How does a small protein grip a surface made of loops and short stretches of helix, where leucines and prolines sit beside charged side chains? It has to cover greasy atoms without stranding polar ones away from water. That is the problem this site on a Sco1/SenC family protein, from an unclassified Pseudomonas, poses for an 86-residue minibinder.

Target: MRRRSLFTTLLAGACLSGSWSRALLAADWLGSPALPDVTLLDQHGQSWRLAEVFAERLVAVGFMFTACTTLCPPQTALMRETYRRLRGEPGLDGLRVVSITVDPYGDGPEQLRAYAERFQLPESDWLLLTGEADDIGRVLRAFEVRSTNLSEHPPLLWLGDTRRGRWTRTSSLNPPQTVVELLRELAA

Starting binder: MTKEEFVEELSEQIDELDLSTEEDRRKAFKIVEKFYNKFPDDEDPVTDFDAEFVEEYSKANSPDAFRNLMKKNLRKAARRHRERNQ

Modelled complex:
């Protein structure tokens, strides 16, 4: 991973400037987001301390709300395909996907469960999370989600390997291959 | 404005984008969003982002391929909206 990330950046001289084929230009991993000490609820009403959601695993963290009719459907479909591809890949099949609502007032566990059923999301290893509005607000700030109006800022996907303390940010609208490649590099 | 006229307008907006950057690809999705905002219905747009869309999206390795996919998606959205509301 380090060699590919560093060498890809150094060897990218043939890449076109600004091309999306160069979405993997990041050479440096980020440290962990400053996760607040909060408890959230998943689509089954199960409580989770936020740190436990991410503990000792590969994670993908995205943001949505169930009434979102625009950017959320394509980003969910793309991430579902990314998840599907990784289920067959050794070393990466432990990925947990975490979808965090930006609208905790409208999205309780039942709304999140209906969303998961609508998109036919896997029953395990994909958590959709809600919680108290103040707690959600703290989580959104930790992930640099600056507006609950998701159409006003870039669609954000955080990828992390908490076993190594490595994180990166990318677009939730990247093709599945791009996200798979990032996750391979992150976990290597 | 008719659905067809609006799709043509949105397609022209997509044609104005460079689409070589992630930012312009995001703008293309926001242009498609305008269709759903103007012509809402009861159906969830998830049916327009099906397995075929995801496969074509995964293979779109150039600005022109991505442009054609987004314009195809707009036409599909308009056709399905018309079928559901006639």

All structures and outcomes here are computed predictions, plausible but untested by experiment. Each variant is compared with the parent sequence, meaning the best design so far, and every mutation is in the binder.

Problem: Do Glu33→Lys, Tyr57→Phe and Phe66→Met make a better or a worse binder?

Solution: A far worse one, by prediction, with no reliable bound structure. In the parent sequence, Glu33 touches target Thr70, Tyr57 hydrogen-bonds to the backbone of target Leu173, and Phe66 makes no lasting target contact. The charge reversal, the missing hydroxyl or a disturbed fold could each be responsible.

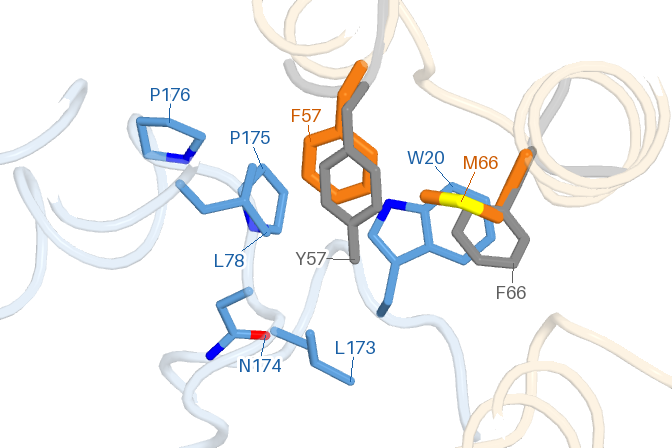
Tyr57→Phe and Phe66→Met overlaid on the parent pose near target Trp20, Leu78 and Leu173, with old side chains gray, new ones orange and target residues blue. In every panel, a dashed line is a polar contact in that particular model; some don't hold up in repeat predictions, and the text doesn't count them.

Problem: Could Lys30→Gln with Glu33→Met, both in helix 2, boost affinity?

Solution: Yes, predicted binding improves. Gln30 keeps the hydrogen bond to the backbone of target Ser151 and adds contact with Leu71. Met33 reaches beyond target Thr70 to Pro73 and Pro74, whose nonpolar rings plausibly suit it better than a carboxylate. Both mutations enter the parent sequence.

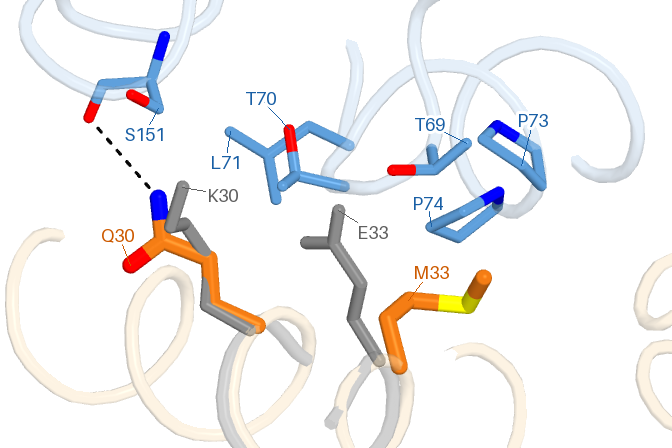
Lys30→Gln and Glu33→Met, with the old binder overlaid on the new pose, near target Thr70, Leu71, Pro73, Pro74 and Ser151.

Problem: What happens to binding with Phe29→Tyr, Phe49→Ile and Ser58→Glu?

Solution: It is predicted to get far weaker. Tyr29 still meets target Pro74 and Leu173, Ile49 keeps target Pro74 and adds Ala77, and Glu58 gains a salt bridge to target Arg85. A couple of contacts slip elsewhere, but little here explains so large a drop. Burying the new tyrosine hydroxyl may be costly.

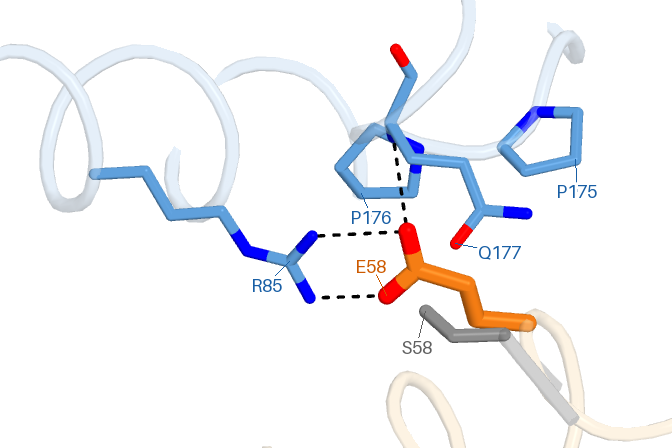
Ser58→Glu beside target Arg85, Pro175, Pro176 and Gln177.

Problem: Briefly, what do Phe29→Tyr and Asp44→Trp do to binding?

Solution: They impair it severely in the model. Tyr29 keeps the phenylalanine's partners, while loop residue 44 gives up target Phe119 and a salt bridge to Arg118 to lie against Thr69 and Pro73. The lost charge pair is one suspect. Tyr29, shared with the previous variant, is another.

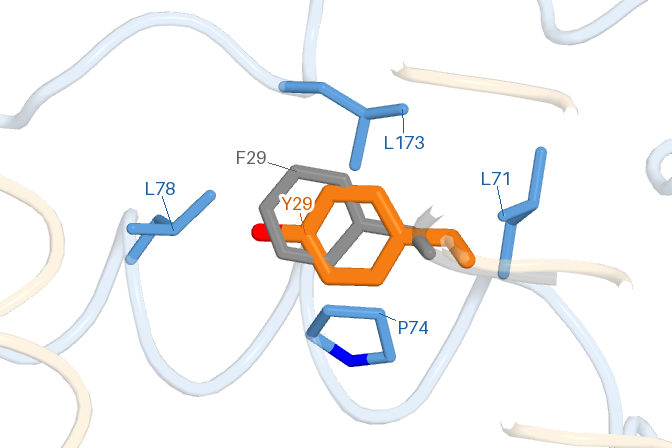
Phe29→Tyr among target Leu71, Pro74, Leu78 and Leu173.

Problem: Is the binder better or worse with Val54→Phe?

Solution: Better, according to the prediction. From helix 3, valine touches target Glu81 and Pro176. Phenylalanine keeps both and also reaches Ala77 and Leu78, apparently filling nonpolar space along the target helix. Phe54 joins the parent sequence.

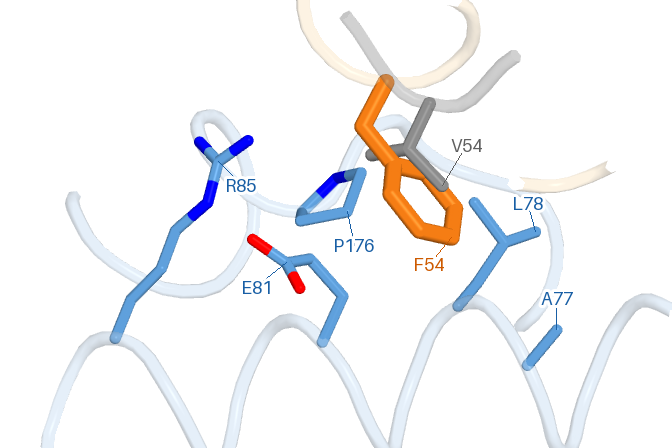
Val54→Phe among target Ala77, Leu78, Glu81 and Pro176.

Problem: Could Glu22→Gln and Phe49→Arg strengthen binding?

Solution: No, predicted binding falls sharply, and the binder cannot be placed with confidence. In the parent sequence, Glu22 hydrogen-bonds to target Ser171 and Phe49 rests on target Pro74. Glutamine can still hydrogen-bond, so a charge against the proline seems the likelier trouble, though the two effects are not separated.

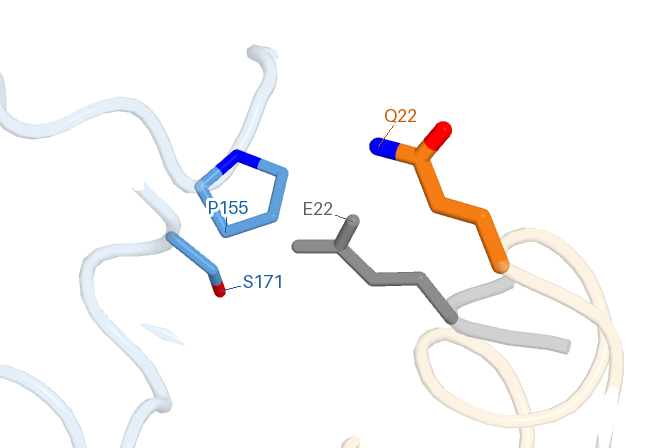
Glu22→Gln overlaid on the parent pose near target Pro155 and Ser171.

Problem: What happens if we go with Arg26→Ile?

Solution: Modelled binding is roughly unchanged, and the parent sequence stays. Either side chain reaches from helix 2 to target Leu71, Pro155 and Leu173, suggesting that arginine serves here through its hydrocarbon stem more than its charge.

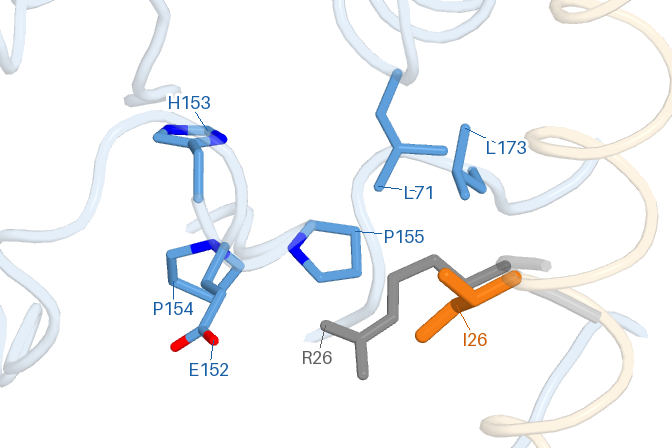
Arg26→Ile beside target Leu71, Pro155 and Leu173.

Problem: In short, how does Val46→Lys affect binding?

Solution: It has no real predicted effect, and is not kept. The loop valine touches target Pro73, Ala77 and Phe119, whereas lysine finds no stable partner. The binder shifts, perhaps compensating: its Arg26 hydrogen-bonds to the backbone of target His153, and its Phe29 reaches target Leu78.

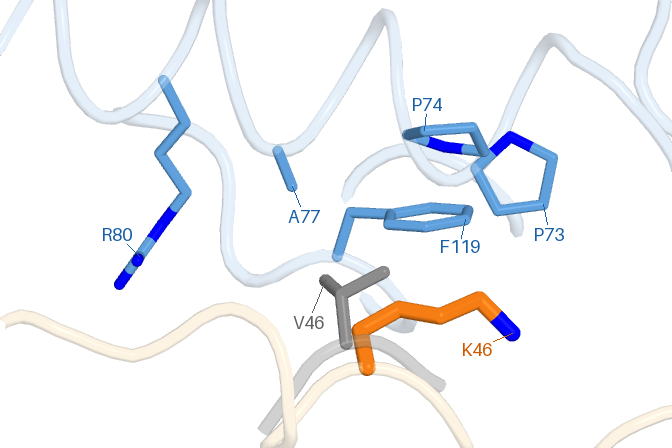
Val46→Lys near target Pro73, Ala77, Arg80 and Phe119.

Problem: Would Ser62→Gly and Phe66→Ala give a better or a worse binder?

Solution: A much worse one is predicted, with no convincing docked arrangement. Neither original residue holds on to the target, so the cause may be internal. Glycine can loosen a loop, and removing a ring from helix 4 could hollow out the binder's core.

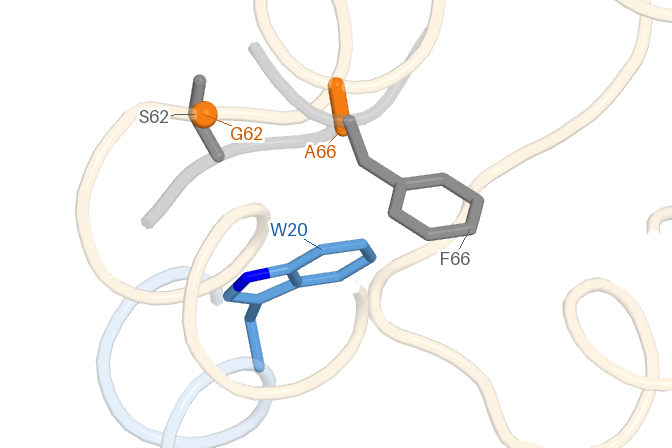
Ser62→Gly and Phe66→Ala overlaid on the parent pose, with target Trp20.

Problem: Could Lys3→Ala raise affinity?

Solution: No, binding is expected to stay level. Position 3 lies in helix 1, away from the interface, and neither side chain engages the target. The parent sequence stands.

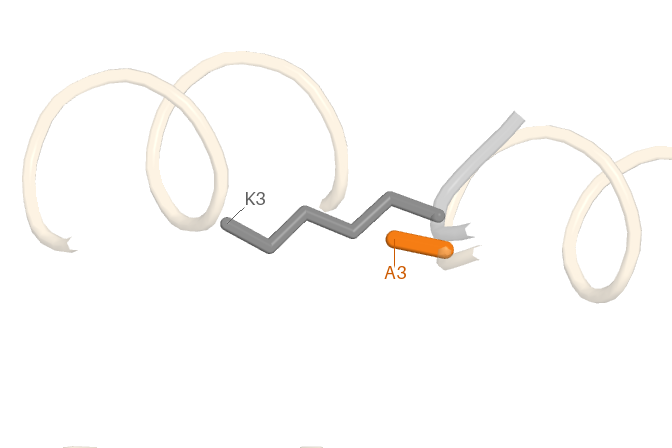
Lys3→Ala, with no target residue near enough to draw.

Problem: What becomes of binding with Met33→Tyr?

Solution: It gets far weaker in the model. Tyrosine still meets target Pro73 and Pro74 but loses Thr70. A flexible methionine can probably follow this surface in a way that a rigid ring with a polar tip cannot.

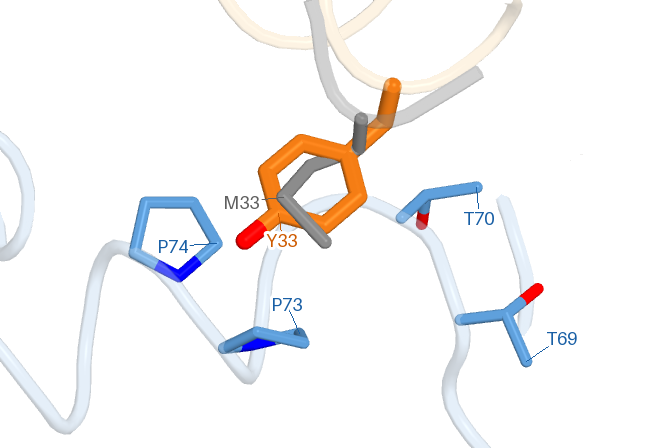
Met33→Tyr beside target Thr69, Thr70, Pro73 and Pro74.

Problem: Briefly, what do Phe54→Tyr and Tyr57→Trp mean for binding?

Solution: They are predicted to impair it. Tyr54 retains its packing and adds hydrogen bonds to the target backbone at Pro74 and Leu78. Trp57, however, loses target Leu78 and the backbone hydrogen bond to Leu173. The binder also shifts, and its Met33 leaves target Pro74. The new bonds apparently do not pay for the altered fit.

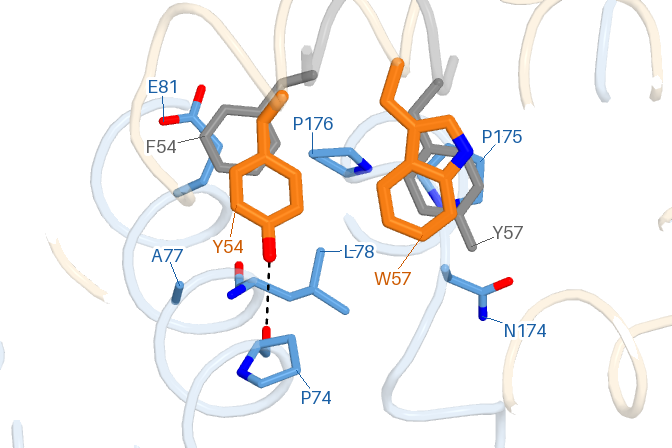
Phe54→Tyr and Tyr57→Trp among target Pro74, Leu78, Glu81 and Pro175.

Problem: Do Phe29→Arg, Ala60→Arg and Pro63→Ser leave the binder better or worse?

Solution: Far worse, by prediction, and no trustworthy complex emerges. Of the original residues, only Phe29 steadily touches the target, at Pro74 and Leu173, a nonpolar patch unlikely to welcome a charge. The other mutations might unsettle helix 4 and the loop before it.

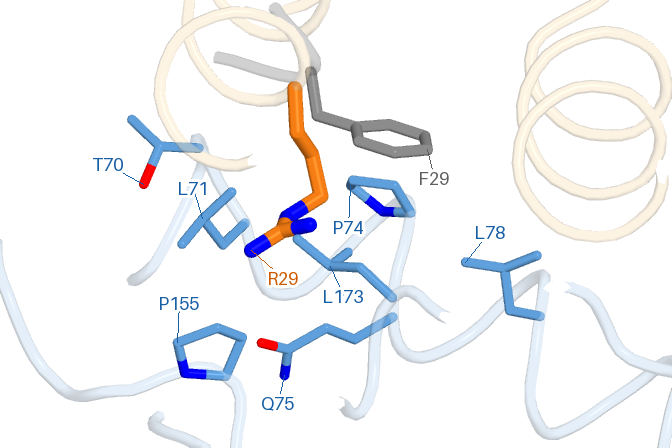
Phe29→Arg overlaid on the parent pose among target Leu71, Pro74, Leu78 and Leu173.

Problem: Could Lys3→Ala, Arg26→Ile and Gln30→Lys together boost affinity?

Solution: Yes, computed binding improves, and all three are carried forward. Ala3 stays clear of the target, Ile26 keeps target Leu71 and Pro155 but not Leu173, and Lys30 touches target Leu71 as glutamine does. These contacts do not explain the gain. The first two mutations are neutral alone, which points to the restored Lys30 or to the combination.

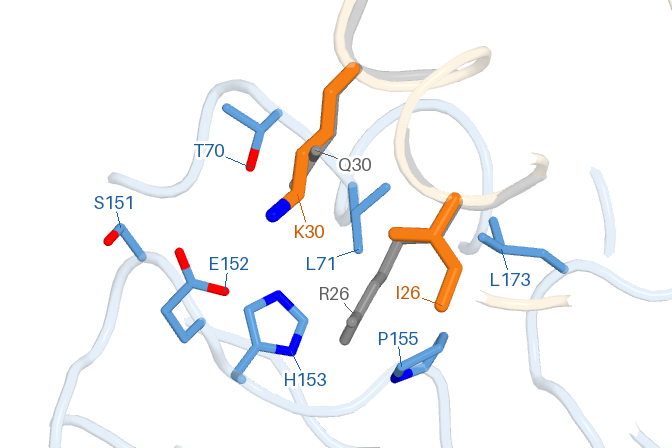
Arg26→Ile and Gln30→Lys near target Leu71, Ser151, Glu152 and Pro155.

Problem: What happens to binding with Pro45→Gly?

Solution: Very little is predicted to change, so proline stays. It lies against target Arg118 and Phe119, while glycine only grazes Arg118. Changes elsewhere may balance out: binder Val46 and Phe54 shed some packing, while Phe29 gains target Leu78 and binder Ser58 hydrogen-bonds to target Arg85.

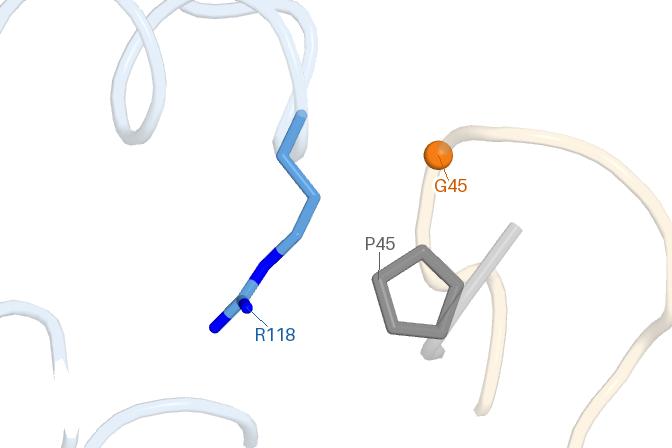
Pro45→Gly beside target Arg118, with the old binder overlaid on the new pose.

The best design overall carries Lys3→Ala, Arg26→Ile, Glu33→Met and Val54→Phe. It is predicted to bind far better than the starting binder, through a confidently modelled interface.

Final binder: MTAEEFVEELSEQIDELDLSTEEDRIKAFKIVMKFYNKFPDDEDPVTDFDAEFFEEYSKANSPDAFRNLMKKNLRKAARRHRERNQ

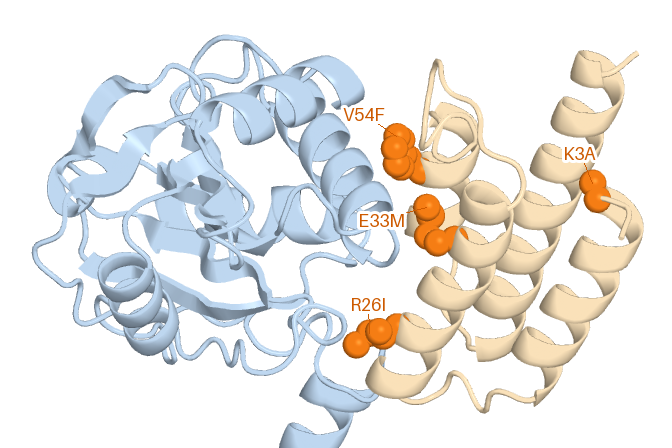
The final complex, with the target pale blue, the binder pale orange and side chains that differ from the start as orange spheres.

The predictions favor a binder that covers this target's leucines and prolines with well-fitted nonpolar side chains. On helix 2, that means a flexible Met33 against target Thr70, Pro73 and Pro74, and Phe29 against target Pro74 and Leu173. Binder Ile26 and Lys30 cover target Leu71, and Phe49 closes in on target Pro74 from the loop. On helix 3, Phe54 reaches target Ala77 and Leu78, while Tyr57 combines packing with a hydrogen bond to the backbone of target Leu173. Polar links complete the interface, from binder Asn37 to the backbone of target Thr69 and from binder Glu55 to target Arg85.

Binder positions 3, 26, 45 and 46 tolerate the substitutions tried. The clearest thing to avoid is tyrosine at 33. Variants with several mutations also caution, less specifically, against polar or charged groups at 29, replacing Asp44, Phe49 or Tyr57, and trimming Phe66, which may support the fold. Extra hydrogen bonds and salt bridges do not guarantee better predicted binding, so the nonpolar fit is the thing to preserve.